Antibody Fv variants against an Arcobacteraceae CPXCG motif-containing cysteine-rich protein

The target is the CPXCG motif-containing cysteine-rich protein from Arcobacteraceae, or possibly one domain of it: MEELNLTCPYCRQAITILLDTGVFGYTEIVDDCEVCCRPIEVSYNVEDGIVTTFNYNLIEGNEF

The starting Fv, numbered sequentially along each chain, is: VH: QVQLVQSGAEVKKPGASVKVSCKAFGYTFTDTFNHWVRQAPGQGLEWVGWINLENGNTNYAQKFQGRVTMTRDTSISTAYMELSRLRSDDTAVYYCARDTRVSPAPDIWGQGTMVTVSS VL: DIQMTQSPSSVSASVGDRVTIACRASESVYNQLNWYQQRPGKAPQLLIYAANNLESGVPSRFSGSGSGTDFTLTINSLQPEDFATYYCQQELILPETFGGGTKLEIK

In silico complex, binder last:
């Protein structure tokens, strides 16, 4: 498990998401922001037990 | 068609305040965040802060905390940055920039507003 | 705060050259790194987001690579309009921070 420290895409508060590093390659999780409770969907890549990249997935039907 | 248009250049004395406006065109203003970034003459870029244009929530770089106020008027799609107790080292071009992505990158920038602080 | 260090601070090159610009973060920013071009007297323009994604309308001669702490912007076949200053920026955590810039001079 790796702690991902990031800024929430909805409320912009500092938050932490736990990522499973026991996988290999790209995977996805959904976790609620600990401050605003909105769901954060993240796809991330694991190589050799290390998170290398991540991206937010767009919520279906939303326009920015 | 998507653009940000900023207010004109300002000349101020030390101790005064300045309020820069940033009007949005061609997109839904309240679905976005605005960043404010400044650039002193011949220098690099410095992040001042951002505002959530939906609800008005802000985050300021520590250096500006207590001197900067960012606001918006959603009825005219306009964001504002006010900087008080101006000093000569606040002389800079002040940019606003739009942020719309989940993994955000300021993608559309205003033309910049030169603020000159001179005694 | 995450410190961003660019190198070199300036570079002179000829039209047609390949130029690389480095950016290093003081701690991992994963792929949460952007590149900007600023022509003299103009606002910055986004070139690359999330380390290696080309912004719409940016010529394919620009590319980005890297993750973690070490990143590179590459310009293939340098053109006269590429005379500008280039900045990297992390946006993993606040405050957002920029590299010091790399001034590219073209003869």
């Amino acid at each position: 498990m790796e702690e991902l420290n990031l800024t929430c895409p909805y409320c912009r508060q500092a938050i932490t998401i736990l990522l499973d590093t026991g996988v290999f390659g790209y995977t996805e999780i959904v976790d609620d922001c600990e401050v605003c409770c909105r769901p954060i969907e993240v796809s991330y890549n694991v190589e050799d037990g290390i998170v290398t990249t991540f991206n937010y997935n767009l919520i279906e039907g939303n326009e920015f | 068609q998507v653009q940000l248009v900023q207010s004109g250049a300002e000349v101020k004395k030390p101790g005064a305040s300045v309020k820069v406006s940033c009007k949005a065109f061609g997109y839904t203003f309240t679905d976005t965040f605005n960043h404010w970034v400044r650039q002193a003459p011949g220098q690099g870029l410095e992040w001042v802060g951002w505002i959530n244009l939906e609800n008005g929530n802000t985050n300021y770089a520590q250096k500006f905390q207590g001197r900067v106020t960012m606001t918006r008027d959603t009825s005219i799609s306009t964001a504002y940055m006010e900087l008080s107790r101006l000093r000569s080292d606040d002389t800079a071009v002040y940019y606003c920039a739009r942020d719309t992505r989940v993994s955000p990158a300021p993608d559309i920038w205003g033309q910049g507003t030169m603020v000159t602080v001179s005694s | 705060d995450i410190q961003m260090t660019q190198s070199p601070s300036s570079v002179s090159a000829s039209v047609g050259d390949r130029v690389t610009i480095a950016c290093r973060a003081s701690e991992s920013v994963y792929n949460q790194l952007n590149w900007y071009q600023q022509r003299p007297g103009k606002a910055p323009q986004l070139l690359i987001y999330a380390a290696n994604n080309l912004e719409s309308g940016v010529p394919s001669r620009f590319s980005g690579s890297g993750s973690g702490t070490d990143f590179t912007l590459t310009i293939n076949s340098l053109q006269p309009e590429d005379f500008a200053t280039y900045y990297c920026q992390q946006e993993l955590i606040l405050p957002e921070t920029f590299g010091g810039g790399t001034k590219l001079e073209i003869k």

All structures and binding outcomes here are computed, and none has been checked by experiment.

The first design combines heavy-chain S103→N with light-chain Y30→F, and predicted affinity falls sharply from the start. S103 has no stable contact with the target, whereas Y30 hydrogen-bonds to target E2 and lies against target L4, V51, T52 and F54. The variant cannot be placed reliably on the target. Loss of the tyrosine hydroxyl is a plausible cause, though this pair does not separate the substitutions.

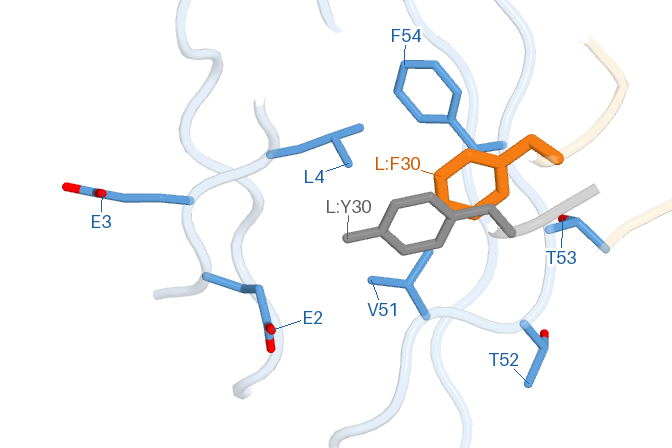
Light-chain Y30→F, with the old side chain gray, the new one orange, and target residues including E2, L4 and F54 blue. Only one of the repeated predictions is pictured each time, with dashes for its possible hydrogen bonds; the text goes by what most predictions agree on, which may be fewer bonds.

Pairing heavy-chain V102→G with light-chain Y30→F gives a poorer predicted binder than the start. Glycine removes the side chain that rests on target F64, and phenylalanine cannot hydrogen-bond to target E2. Either loss could matter, and the modelled complex is too uncertain to show new contacts.

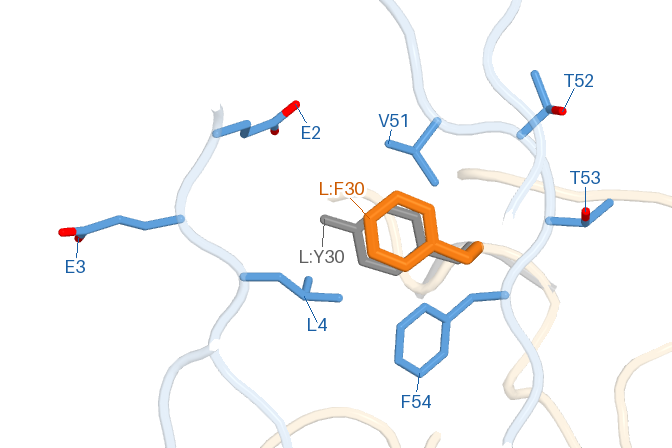
Light-chain Y30→F beside target E2, L4, V51 and F54.

Heavy-chain F33→V, made alone, has a strongly negative predicted effect. The starting phenylalanine lies against target R12, and no dependable binding geometry emerges with valine. An aromatic ring offers arginine a broad, flat surface that a short, branched side chain probably cannot replace.

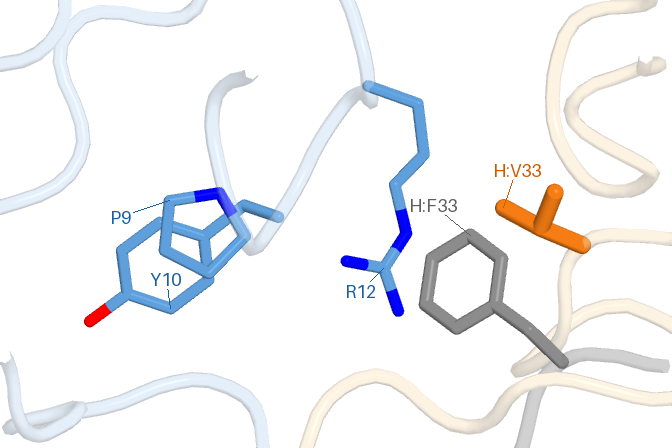
Heavy-chain F33→V with target P9, Y10 and R12.

With light-chain Q32→V, predicted affinity falls. Glutamine both touches target F54 and hydrogen-bonds to its backbone. The variant's placement is uncertain, but valine is shorter and has no side-chain amide, so it presumably leaves that backbone group on the target strand without a partner.

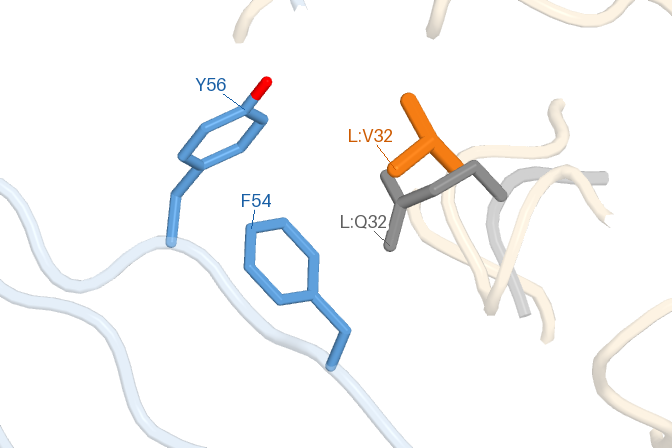
Light-chain Q32→V near target F54 and Y56.

Light-chain Y30→F by itself makes a much poorer predicted binder, with no trustworthy placement on the target. The ring is retained and only the hydroxyl is removed, which points to the hydrogen bond with target E2 as an important anchor. This substitution alone could account for the losses in both earlier pairs.

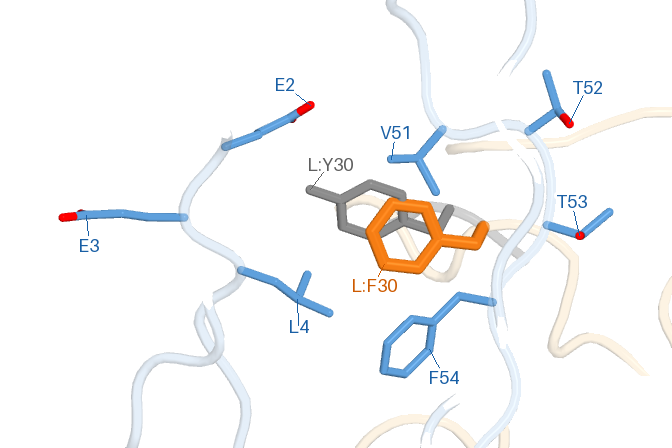
Light-chain Y30→F among target E2 to L4 and V51 to F54.

When light-chain Y30→F is joined by light-chain I93→V, predicted affinity again drops far below the start. I93 only grazes target N5, L6 and T7, and the new contacts cannot be read with confidence. Trimming this side chain evidently does not make up for the missing hydroxyl.

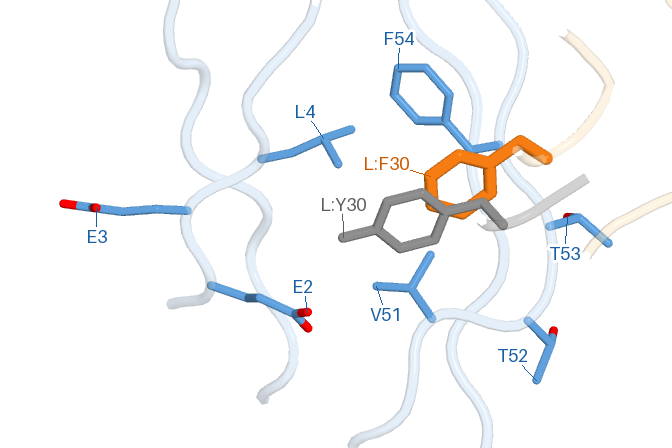
Light-chain Y30→F with target E2, L4, T52 and F54.

Light-chain I93→T leaves predicted affinity about the same. Isoleucine's faint contacts with target N5, L6 and T7 shrink to a faint contact with N5, suggesting that this side chain contributes little here. The start remains the best design so far.

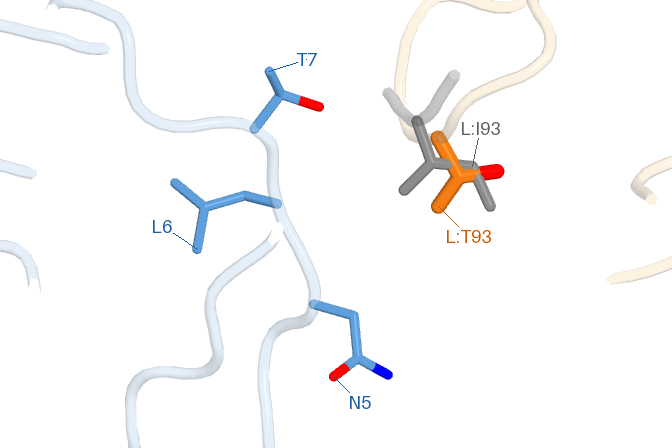
Light-chain I93→T alongside target N5, L6 and T7.

The next design combines heavy-chain F33→H with light-chain L94→F, and the predicted effect is positive. Histidine only brushes target Y10 and R12, where phenylalanine sat firmly against R12. Meanwhile, light-chain F94 keeps leucine's contact with target T7, adds a backbone hydrogen bond to it and reaches R12. One ring may be taking over from another around the arginine, but neither substitution can be credited alone. Both carry forward into the best design so far.

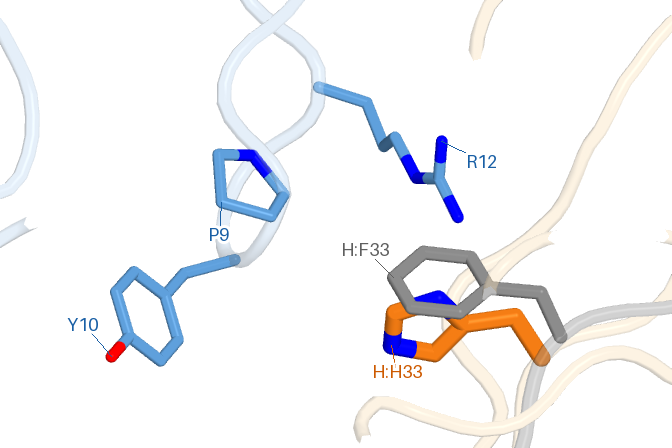
Heavy-chain F33→H beside target P9, Y10 and R12.

On that background, heavy-chain W50→E with the light-chain reversion F94→L raises predicted affinity. Tryptophan simply lies against target R12, while glutamate keeps that contact and adds a salt bridge. The restored leucine touches target T7 but gives up the backbone hydrogen bond and the R12 contact. Elsewhere, heavy-chain H33 settles against R12, light-chain L92 gains a backbone hydrogen bond to T7, and heavy-chain D99 loses its salt bridge to R12. A better-placed negative charge is a reasonable explanation, although it is not tested alone. This becomes the best design so far.

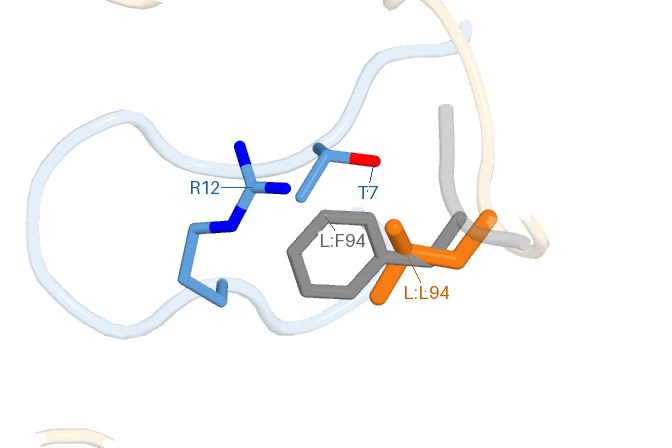
Light-chain F94→L with target T7 and R12.

Heavy-chain T32→S has an essentially neutral predicted effect. Neither threonine nor the smaller serine makes lasting contact with the target, which fits the outcome. The substitution is not kept.

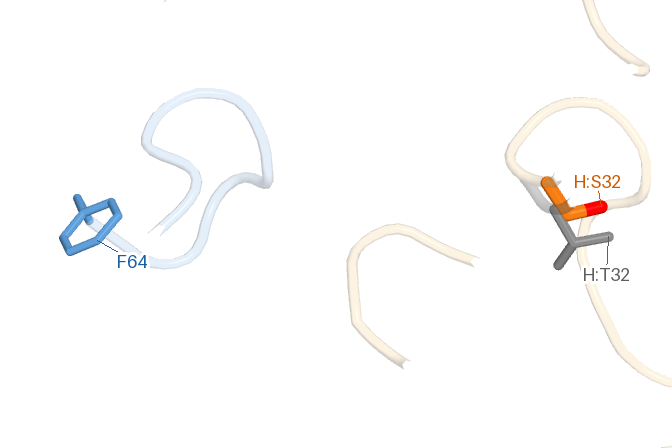
Heavy-chain T32→S, shown with target F64.

Heavy-chain H33→Y yields a better predicted binder. Tyrosine preserves histidine's contact with target R12 and adds a hydrogen bond to the backbone of target Y10, while light-chain I93 comes to rest on target N5. The gain belongs to this single substitution, probably because tyrosine supplies both a ring for the arginine and a hydroxyl that reaches the neighboring loop. It is carried forward in the best design so far.

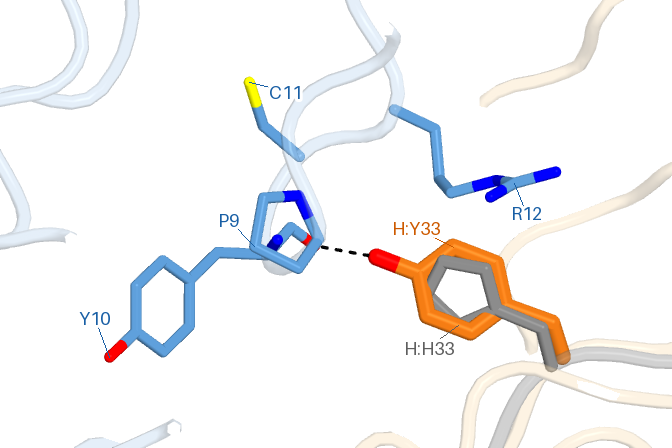
Heavy-chain H33→Y with target P9, Y10, C11 and R12.

Predicted affinity falls steeply with heavy-chain R101→Y and light-chain Y30→H. Heavy-chain position 101 trades target F64 for target Y10. The histidine retains target L4 and F54 but loses V51, T52 and the hydrogen bond to E2, and light-chain N31 loses its hydrogen bond to target N55. Histidine may be too short to span this patch, though the heavy-chain change could also contribute.

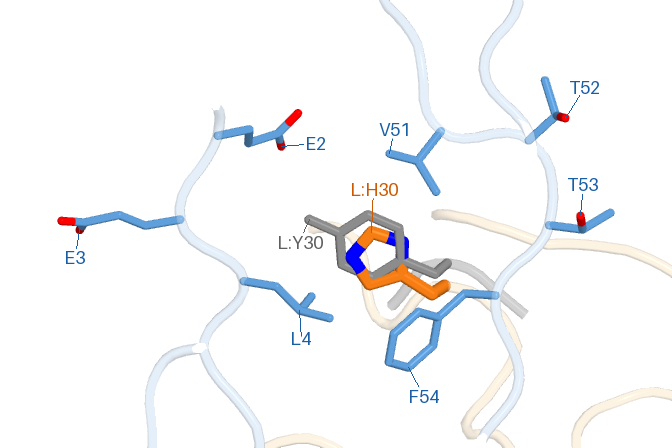
Light-chain Y30→H near target E2, L4, V51, T52 and F54.

Heavy-chain Y33→D together with light-chain L94→H has a negative predicted effect. Aspartate stays against target R12 and forms a salt bridge, but lacks tyrosine's bond to the target Y10 backbone. Histidine only skims target T7 and R12, where leucine sat against T7. Heavy-chain N52 picks up a bond to the Y10 backbone, and heavy-chain R101 and P104 gain contacts with target Y10 and Y56, respectively. These additions do not compensate, perhaps because R12 already has acidic partners and benefits more from a ring, or because the T7 contact loosens.

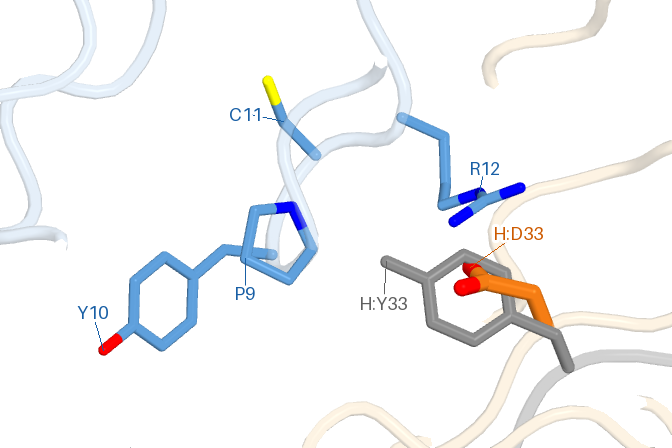
Heavy-chain Y33→D beside target P9 to R12.

Making heavy-chain D31→F and R101→L together produces no clear change in predicted affinity. Position 31 swaps a glancing contact with target F64 for one with target E63, and position 101 moves from F64 to target P9 and L58. Leucine suits those nonpolar neighbors, so the exchange may be roughly even. Neither substitution is retained.

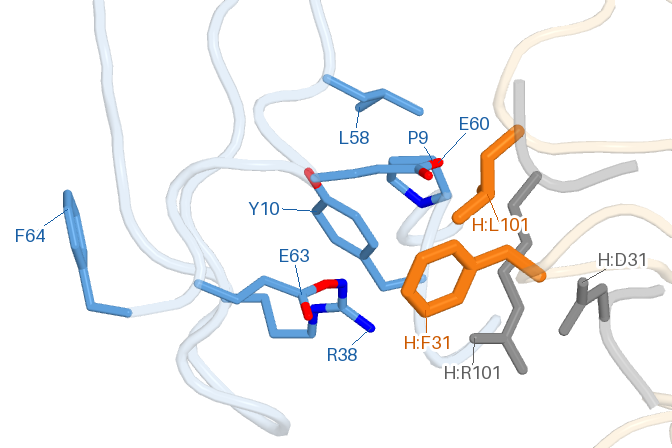
Heavy-chain R101→L and D31→F with target residues including P9, L58, E63 and F64.

The design carrying light-chain Y30→F and E96→Q is a far poorer predicted binder than the best design so far. Phenylalanine still meets target L4, V51 and F54 but loses E2 and T52. E96 forms a salt bridge with target R12, which neutral glutamine hardly reaches. Light-chain L92 also loses its F54 contact and a backbone hydrogen bond to target T7, while heavy-chain R101 gains target N62. Since Y30→F is very damaging alone, the cost of the lost charge is unclear.

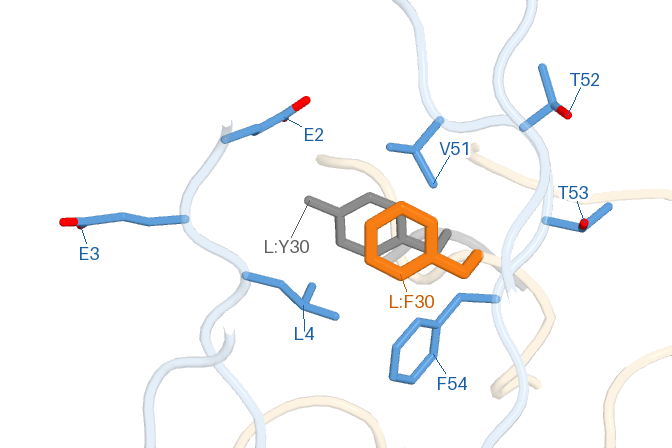
Light-chain Y30→F, shown with target E2, L4, V51 and F54.

Heavy-chain R101→E plus light-chain L94→I lowers predicted affinity. Glutamate keeps the contact with target F64 and adds target Y10, while position 94 exchanges its close fit against target T7 for a backbone hydrogen bond. The contacts do not readily explain the decline. Repulsion from this acidic target and a poorer fit of isoleucine are both possible.

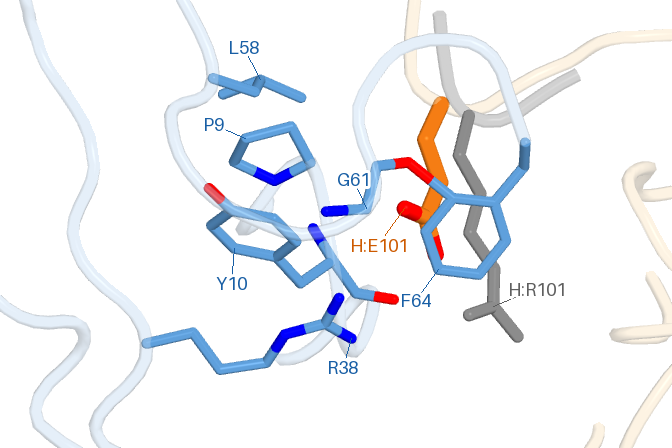
Heavy-chain R101→E among target P9, Y10, R38, L58, G61 and F64.

For light-chain Y30→I with E96→Q, the predicted effect is strongly negative. Isoleucine covers target L4, V51, T52 and F54 and even adds T53, but cannot hydrogen-bond to E2. Glutamine again gives up the salt bridge to target R12. Light-chain N31 loses its bond to target N55, and light-chain Q32 and L92 no longer lie against F54. Nonpolar coverage seems unable to offset the combined loss of these polar anchors.

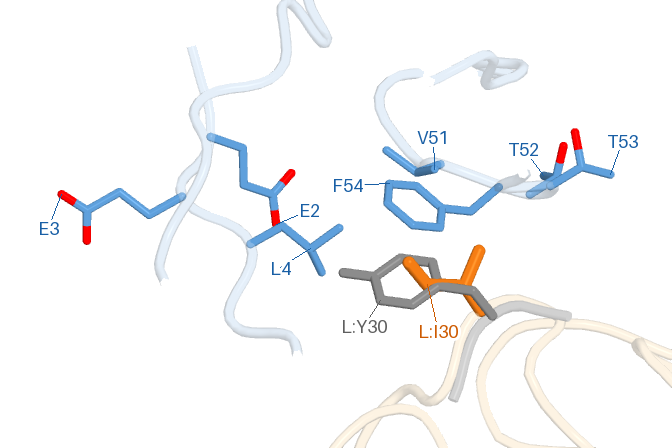
Light-chain Y30→I beside target E2, L4 and V51 to F54.

The best design overall is the one produced by heavy-chain H33→Y, which differs from the start only by heavy-chain F33→Y and W50→E. It is a far better predicted binder than the start, with moderate confidence in its modelled interface. Its sequence is: VH: QVQLVQSGAEVKKPGASVKVSCKAFGYTFTDTYNHWVRQAPGQGLEWVGEINLENGNTNYAQKFQGRVTMTRDTSISTAYMELSRLRSDDTAVYYCARDTRVSPAPDIWGQGTMVTVSS VL: DIQMTQSPSSVSASVGDRVTIACRASESVYNQLNWYQQRPGKAPQLLIYAANNLESGVPSRFSGSGSGTDFTLTINSLQPEDFATYYCQQELILPETFGGGTKLEIK

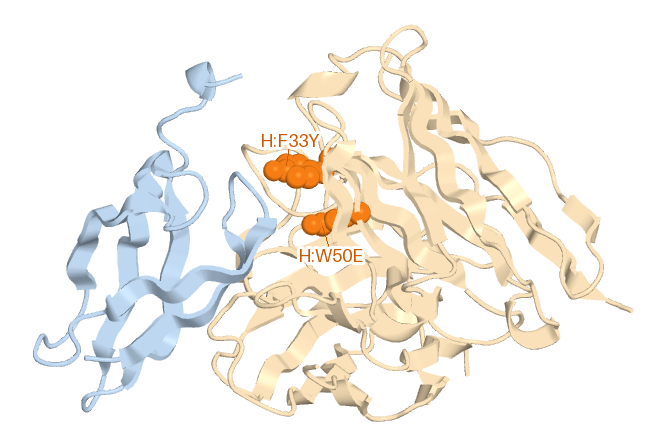
The whole complex, with the target pale blue, the Fv pale orange, and the changed side chains, heavy-chain Y33 and E50, as orange spheres.

The predictions favor a binder that holds two patches of this target. Around target R12, they favor tyrosine at heavy-chain 33, whose ring meets the arginine while its hydroxyl reaches the target Y10 backbone. They also favor salt bridges from glutamates at heavy-chain 50 and light-chain 96, although neither is tested in isolation.

Along the target's strands, the clearest preference is for tyrosine at light-chain 30, which combines a hydrogen bond to target E2 with contacts around target L4 and F54. The amides of light-chain N31 and Q32 suit the F54 backbone, and the leucines at light-chain 92 and 94 cover target L6, F54 and T7.

Heavy-chain 31, 32 and 101 and light-chain 93 tolerate some changes without predicted gain. The predictions argue against replacing light-chain Y30, even with phenylalanine, against valine at light-chain 32, and against removing the aromatic ring at heavy-chain 33.